A lysine on a helix of the target, an NAD-binding protein from Staphylococcus, offers its positive charge to a cluster of aspartates on the 93-residue minibinder we start from. Every structure and every effect on binding described here is computed, not measured.

The target's sequence is MSVGEVGSGSVVKLANQIIVNTNIAALSEAVVLAKKFNIDLEAMYQAIKGGLAGSTVMDAKFPKMIAEDYQPGGTLNINLKDLKNVTSTADTVGLTLPVANQIKEIYKSEVAQGNGLNDHSGIIKYFENINNM

The starting binder's sequence is MSEEEKKIEKGLEIFFDVVDDYADLVIESKSEEEIKKYAKESVDIMKSKGVSKELIYEAVDKYGIPKMSDTRVGIKDPNIIYKANKIMKELLQ

That lysine is the target's Lys81. The binder's first helix lies against it and against the target's Pro72, Thr75 and Leu117, while its fourth helix and the following loop reach the target's Lys61 and Asn16. Each design makes replacements in the running best, at first the starting binder, and is compared with it.

We begin with p.Glu9Asp and p.Asp17Glu. The binder's Glu9 grazes the target's Gly114 and Leu117, and its Asp17 forms a salt bridge with the target's Lys81. Would the pair make predicted binding worse or better? Neither, and the running best stays. Both replacements preserve charge, which may explain the tie, but the variant cannot be placed reliably on the target, so its contacts are unknown.

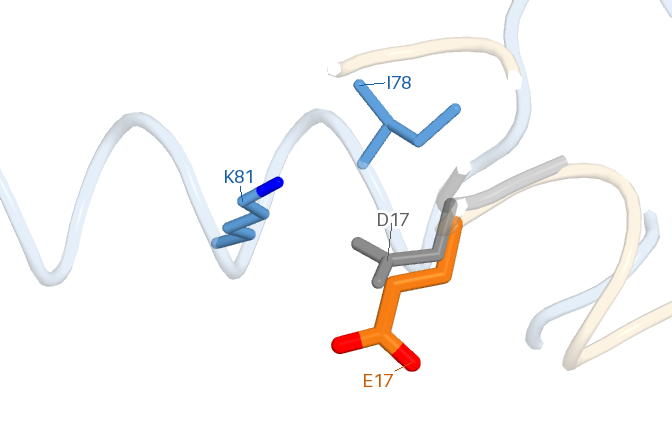
The p.Asp17Glu site near the target's Ile78 and Lys81, with the old side chain gray, the new one orange and target residues blue. The close-ups each come from a single predicted structure, whose polar contacts are dashed; only those that persist from model to model count as bonds in the text.

Next come p.Phe16Leu and p.Tyr38Lys. The binder's Phe16 rests on the target's Pro72, Thr75 and Leu117, while its Tyr38, in the second helix, has no lasting contact. Is this variant predicted to bind less well than the running best? Yes, less well, and it is dropped. Its position on the target is uncertain. Leucine may fit the patch poorly, or losing tyrosine may disturb the binder's fold; the two cannot be separated.

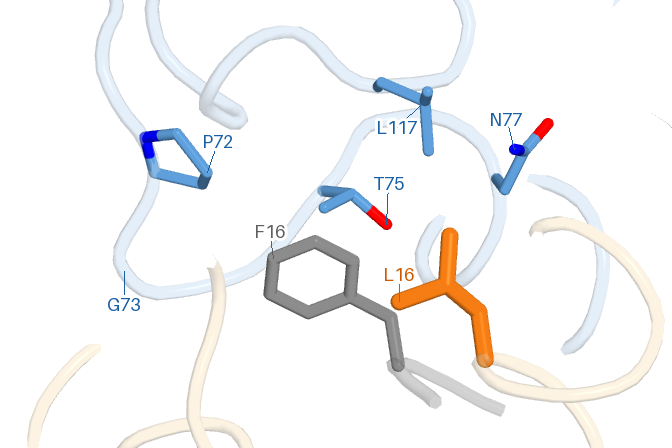
The p.Phe16Leu site beside the target's Pro72, Thr75 and Leu117.

In the fourth helix, the binder's Asp70 lies against the target's Ala60 and Lys61 and forms a salt bridge with the latter. Does predicted binding rise after p.Asp70Glu? Yes, it rises, and this becomes the running best. The binder shifts, leaving Glu70 only brushing Lys61. The binder's Thr71 loses its contacts with the target's Asn16 and His120, and its Arg72 comes near the target's Lys13. These contacts do not explain the gain.

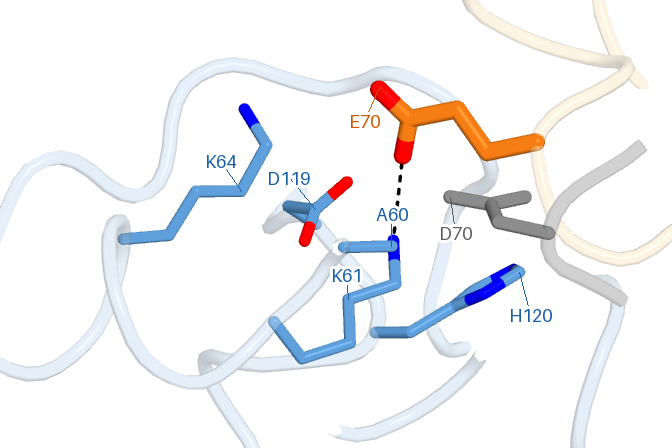
The p.Asp70Glu site near the target's Ala60, Lys61, Asp119 and His120.

The binder's Asp20 leans on the target's Ile78 and pairs with Lys81, but also sits near the target's like-charged Asp82. Would p.Asp20Leu make the modelled binding worse or better? Worse, so aspartate stays. No dependable placement emerges for the variant. Plausibly the salt bridge is worth more than relief from repulsion or extra nonpolar surface.

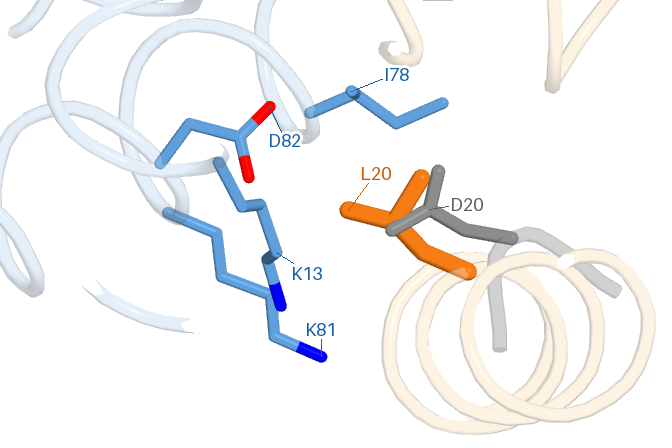
The p.Asp20Leu site among the target's Ile78, Lys81 and Asp82.

Now take p.Lys62Glu with p.Lys67Arg. The binder's Lys62, in the third helix, skims the target's Gln71, and its Lys67, in the fourth, skims the target's Gly73 and Gly74. Is the variant expected to bind less well? Yes, and both lysines remain. One replacement reverses a charge and the other enlarges a charged group, but with the binding geometry unresolved, neither can be singled out.

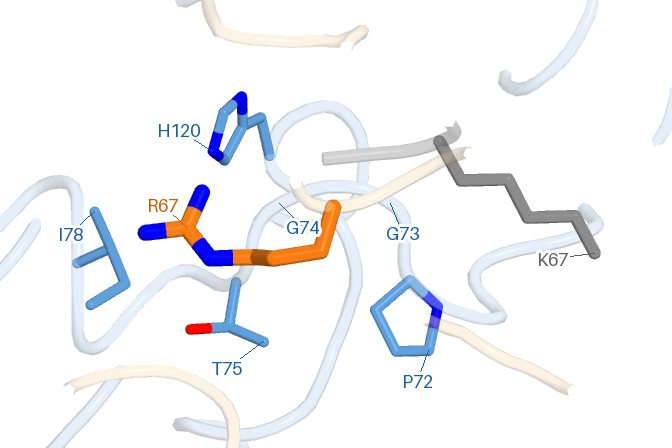
The p.Lys67Arg site near the target's Gly73 and Gly74, with the variant laid onto the earlier design's pose.

The binder's loop residue Arg72 now sits close to another positive charge, the target's Lys13. Does computed binding rise after p.Arg72Lys? Yes, it rises, and lysine is carried forward. Lys72 makes no persistent contact, while the backbone of neighboring Thr71 gains hydrogen bonds to the target's Asn16 and Gln17. The target's Lys13 swaps its salt bridge from the binder's Asp24 to Glu28. Since the charge is unchanged, the benefit may come from a slimmer side chain letting the loop settle.

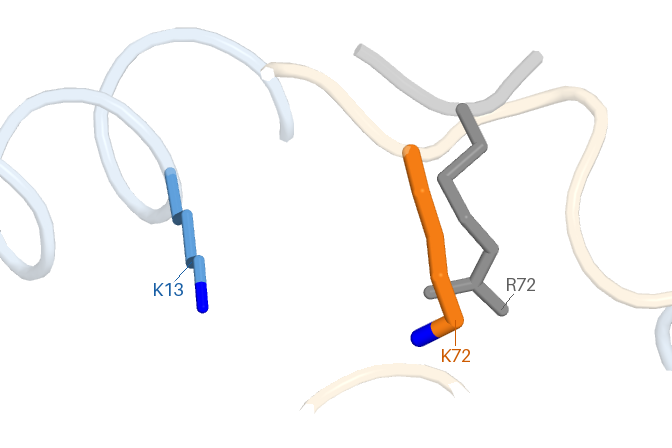
The p.Arg72Lys site near the target's Lys13.

Consider p.Met68Gln with p.Ile81Leu. The binder's Met68, in the fourth helix, lightly touches the target's Gly73 and Gly74, and its Ile81, in the fifth, has no regular contact. Would the pair make predicted binding worse or better? Better, and both join the running best. The contacts hardly change. Glycines leave their backbone accessible, which could suit glutamine's amide, but this design alone cannot assign the credit.

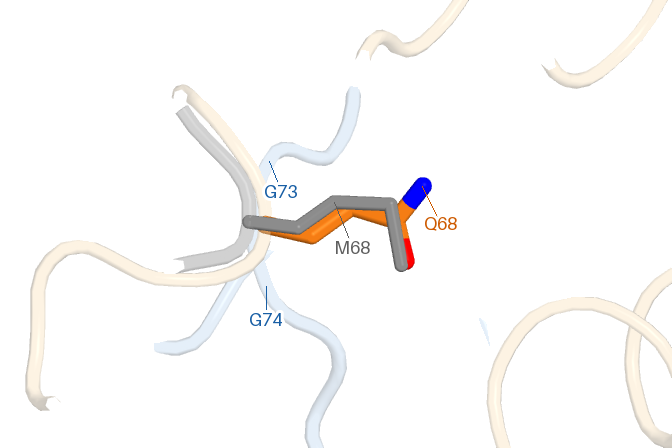
The p.Met68Gln site beside the target's Gly73 and Gly74.

The replacement p.Phe16Tyr adds a hydroxyl to the binder ring that lies on the target's Pro72, Thr75 and Leu117. Is this variant predicted to bind less well than the running best? Yes, much less well, and it is discarded. Tyrosine meets the same residues, so the contacts alone do not account for the drop. Perhaps the hydroxyl at the ring's tip finds neither room nor a partner.

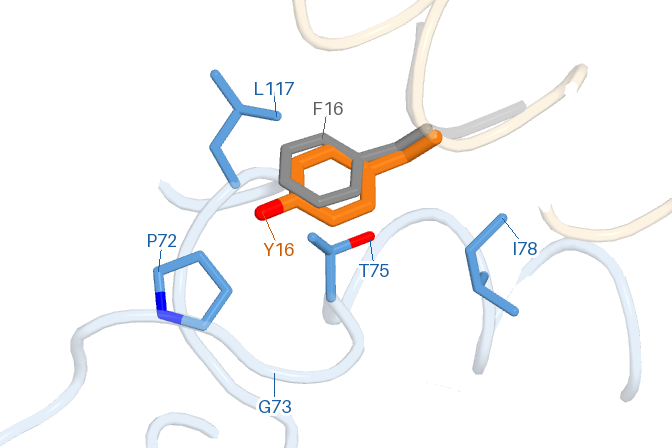
The p.Phe16Tyr site against the target's Pro72, Thr75 and Leu117.

The binder's Gln68 grazes the target's Gly73 and Gly74. Does predicted binding rise when p.Gln68Met restores the original residue? No, it falls, and glutamine stays. Methionine holds no consistent contact. Because the binder's Leu81 is still present, this comparison shows that glutamine itself contributes, possibly because a polar tip suits the exposed backbone.

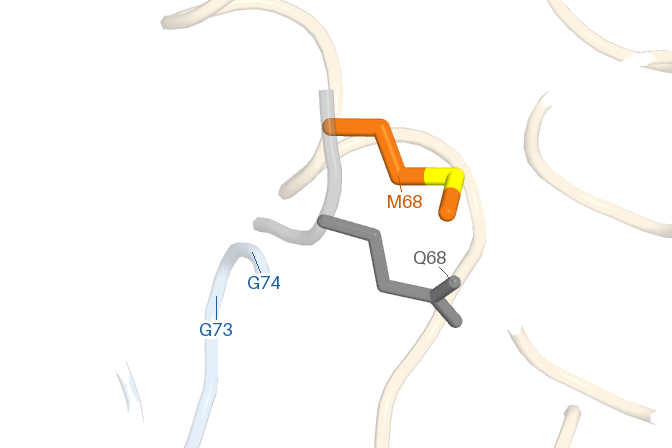
The p.Gln68Met site beside the target's Gly73 and Gly74.

In the running best, the binder's Glu70 forms a salt bridge with the target's Lys61 while lying near the target's negative Asp119. Would p.Glu70Ala make computed binding worse or better? Worse, so glutamate is retained. Alanine just brushes the target's Ala60. The attraction to Lys61 seems to outweigh the nearby repulsion, though the earlier gain over aspartate suggests that length matters too.

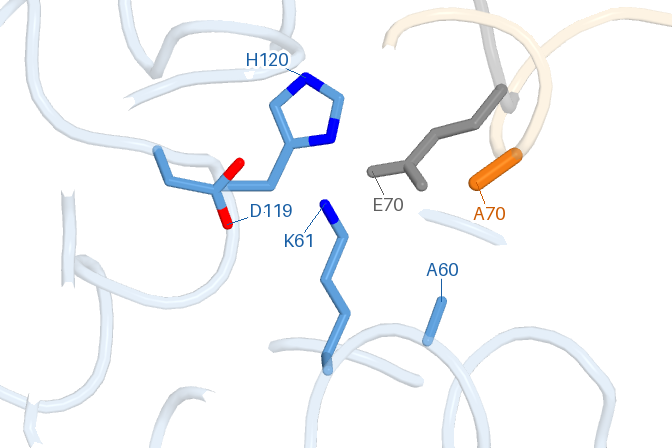
The p.Glu70Ala site near the target's Ala60, Lys61 and Asp119.

With p.Phe16Asn, a small amide takes the place of the binder's ring on the target's Pro72, Thr75 and Leu117. Is the variant expected to bind less well? No, about as well, and the running best keeps phenylalanine. The new asparagine hydrogen-bonds to Thr75 and nestles against it and the target's Ile78. The binder's Glu70 gains contact with the target's His120, while its Glu9 loses Leu117. A well-placed hydrogen bond may offset the lost ring, so polarity alone is unlikely to explain tyrosine's result.

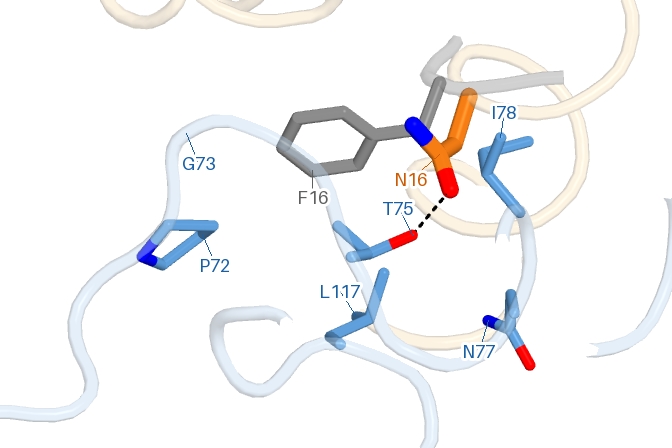
The p.Phe16Asn site near the target's Pro72, Thr75, Ile78 and Leu117.

Return to the binder's Gln68, in light contact with the target's Gly73 and Gly74. Does modelled binding rise after p.Gln68Phe? No, it falls, and the replacement is dropped. The ring makes only a glancing contact with the target's Ile78. Like methionine, it offers the glycine backbone no good hydrogen-bond donor, which may be the shared weakness.

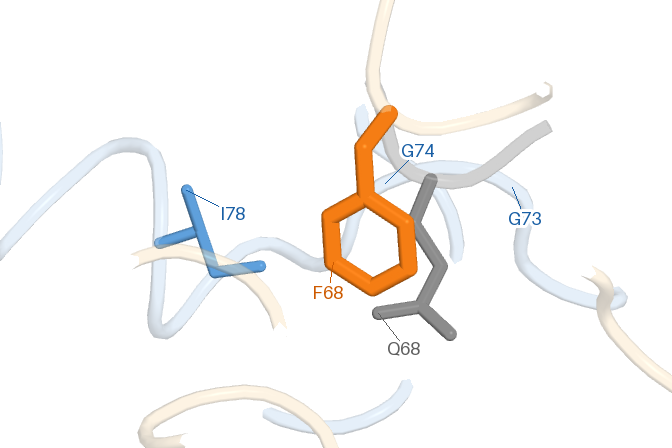
The p.Gln68Phe site near the target's Gly73, Gly74 and Ile78.

The binder's Lys86, in the fifth helix, has no sustained contact with the target. Would reversing its charge with p.Lys86Asp make predicted binding worse or better? Better, and this is the new running best. Aspartate also stays clear of the target, so no contact explains the gain. A more negative binder might suit this lysine-bearing site, or the effect may lie within the binder.

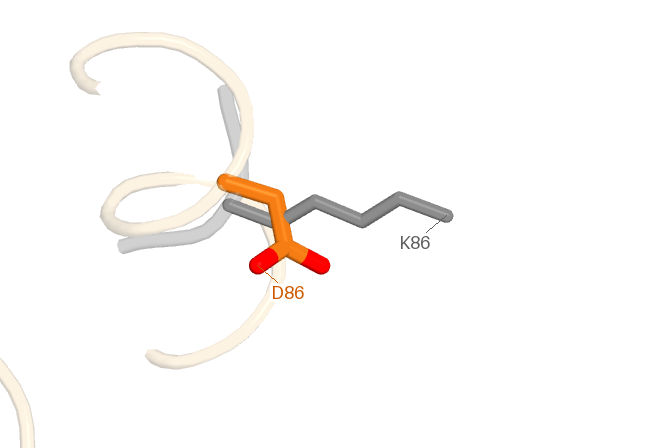
The p.Lys86Asp site, with no target residue close enough to be drawn.

Next are p.Glu13Leu and p.Gln68Asn. The binder's Glu13 lies against the target's Leu117, and its Gln68 now rests on the target's Gly73. Is this variant predicted to bind less well than the running best? Yes, far less well, and neither is kept. Leu13 touches the target's Asn77 as well as Leu117, Asn68 only skims the glycines, and the binder's Thr71 loses a hydrogen bond to the target's Gln17. Asparagine may be too short, but leucine could equally be responsible.

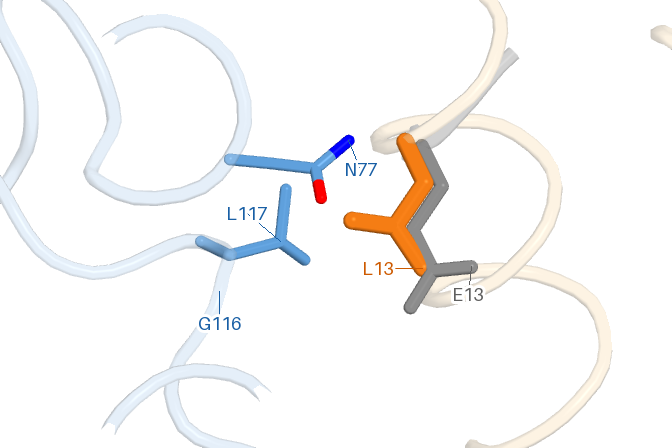
The p.Glu13Leu site near the target's Asn77, Gly116 and Leu117.

The binder's Ala23 sits in the first helix without any regular target contact. Does computed binding rise after p.Ala23Leu? No, it falls, so alanine stays. Leucine gains no contact, and the binder's Thr71 again loses its hydrogen bond to the target's Gln17. The extra bulk may disturb the binder's own packing and nudge that loop.

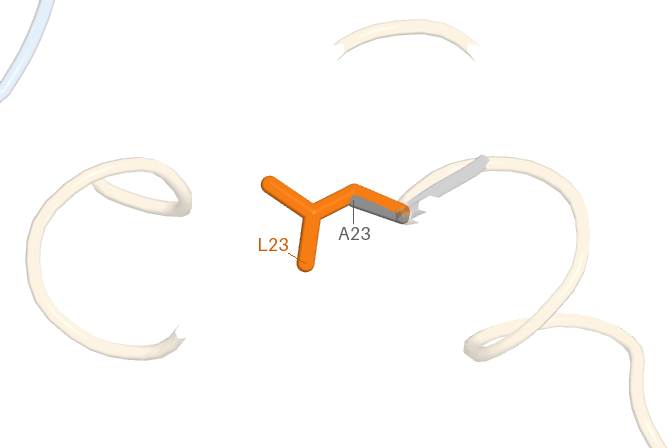
The p.Ala23Leu site, with no target residue near enough to be drawn.

Take p.Phe15Trp with p.Val73Pro. The binder's Phe15, in the first helix, makes no lasting target contact, while its loop residue Val73 leans on the target's Asn16. Would the pair make predicted binding worse or better? Better, and both enter the running best. Trp15 stays off the target, and Pro73 touches the target's Lys13 as well as Asn16. The binder's Asp24 takes back the Lys13 salt bridge from Glu28, and its Gln68 hydrogen-bonds to the backbone of the target's Gly73.

The binder's Thr71 loses its bonds to the target's Gln17, so these are evidently dispensable. Proline may stiffen the loop and tryptophan may firm up the fold, but neither is tested alone.

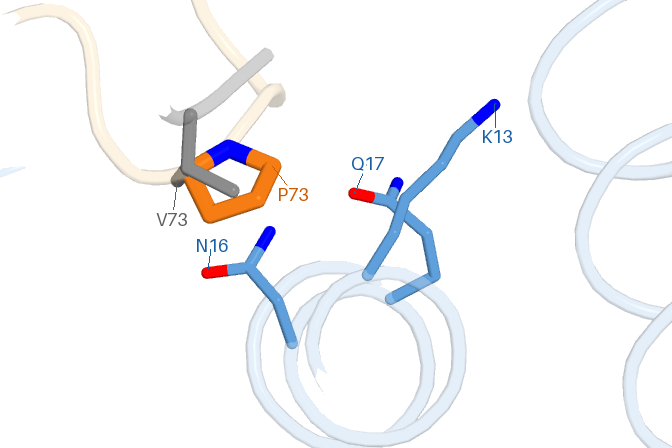
The p.Val73Pro site near the target's Lys13, Asn16 and Gln17.

The binder's Leu12, in the first helix, now only brushes the target's Leu117. Is the p.Leu12Phe variant expected to bind less well? Yes, less well, and leucine remains. The larger ring touches Leu117 just as lightly, and the contacts give no reason for the loss.

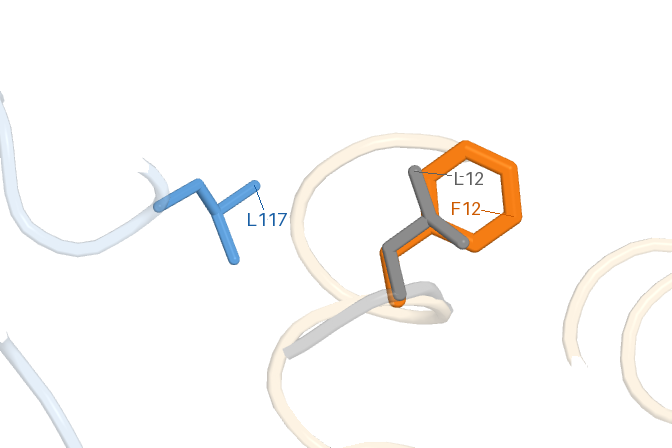
The p.Leu12Phe site beside the target's Leu117.

The best design overall carries p.Phe15Trp, p.Met68Gln, p.Asp70Glu, p.Arg72Lys, p.Val73Pro, p.Ile81Leu and p.Lys86Asp. It is predicted to bind far better than the starting binder, with a confidently modelled interface.

Its sequence is MSEEEKKIEKGLEIWFDVVDDYADLVIESKSEEEIKKYAKESVDIMKSKGVSKELIYEAVDKYGIPKQSETKPGIKDPNILYKANDIMKELLQ

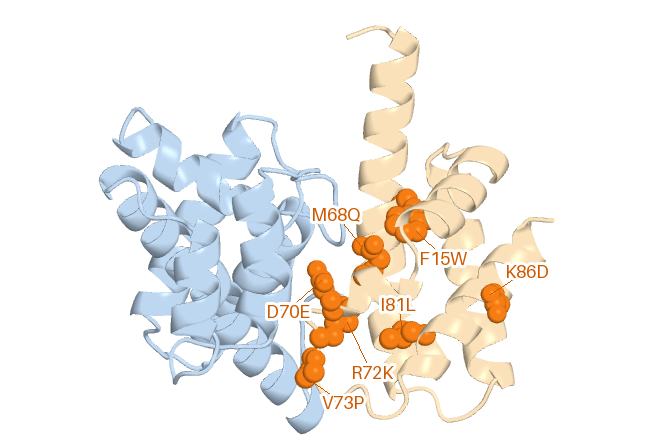
The whole final complex, with the target pale blue, the binder pale orange and the side chains that differ from the start as orange spheres.

For this target, the predictions favor acidic side chains facing its lysines: the binder's Asp17, Asp20 and Asp21 at Lys81, Asp24 at Lys13, and Glu70 at Lys61. They favor phenylalanine at binder position 16, over the target's Pro72, Thr75 and Leu117, with asparagine a comparable alternative, and glutamine at position 68 to reach the backbone of the target's Gly73. In the binder's loop, the best design has Thr71 bonding through its backbone to the target's Asn16, lysine rather than arginine at 72, and a compact proline at 73. Away from the interface, aspartate is preferred to lysine at binder position 86.

The predictions argue against tyrosine at binder position 16, methionine or phenylalanine at 68, and added bulk at 12 or 23. They also disfavor trading the acids at 20 and 70 for nonpolar residues, even though each sits near a negative charge on the target.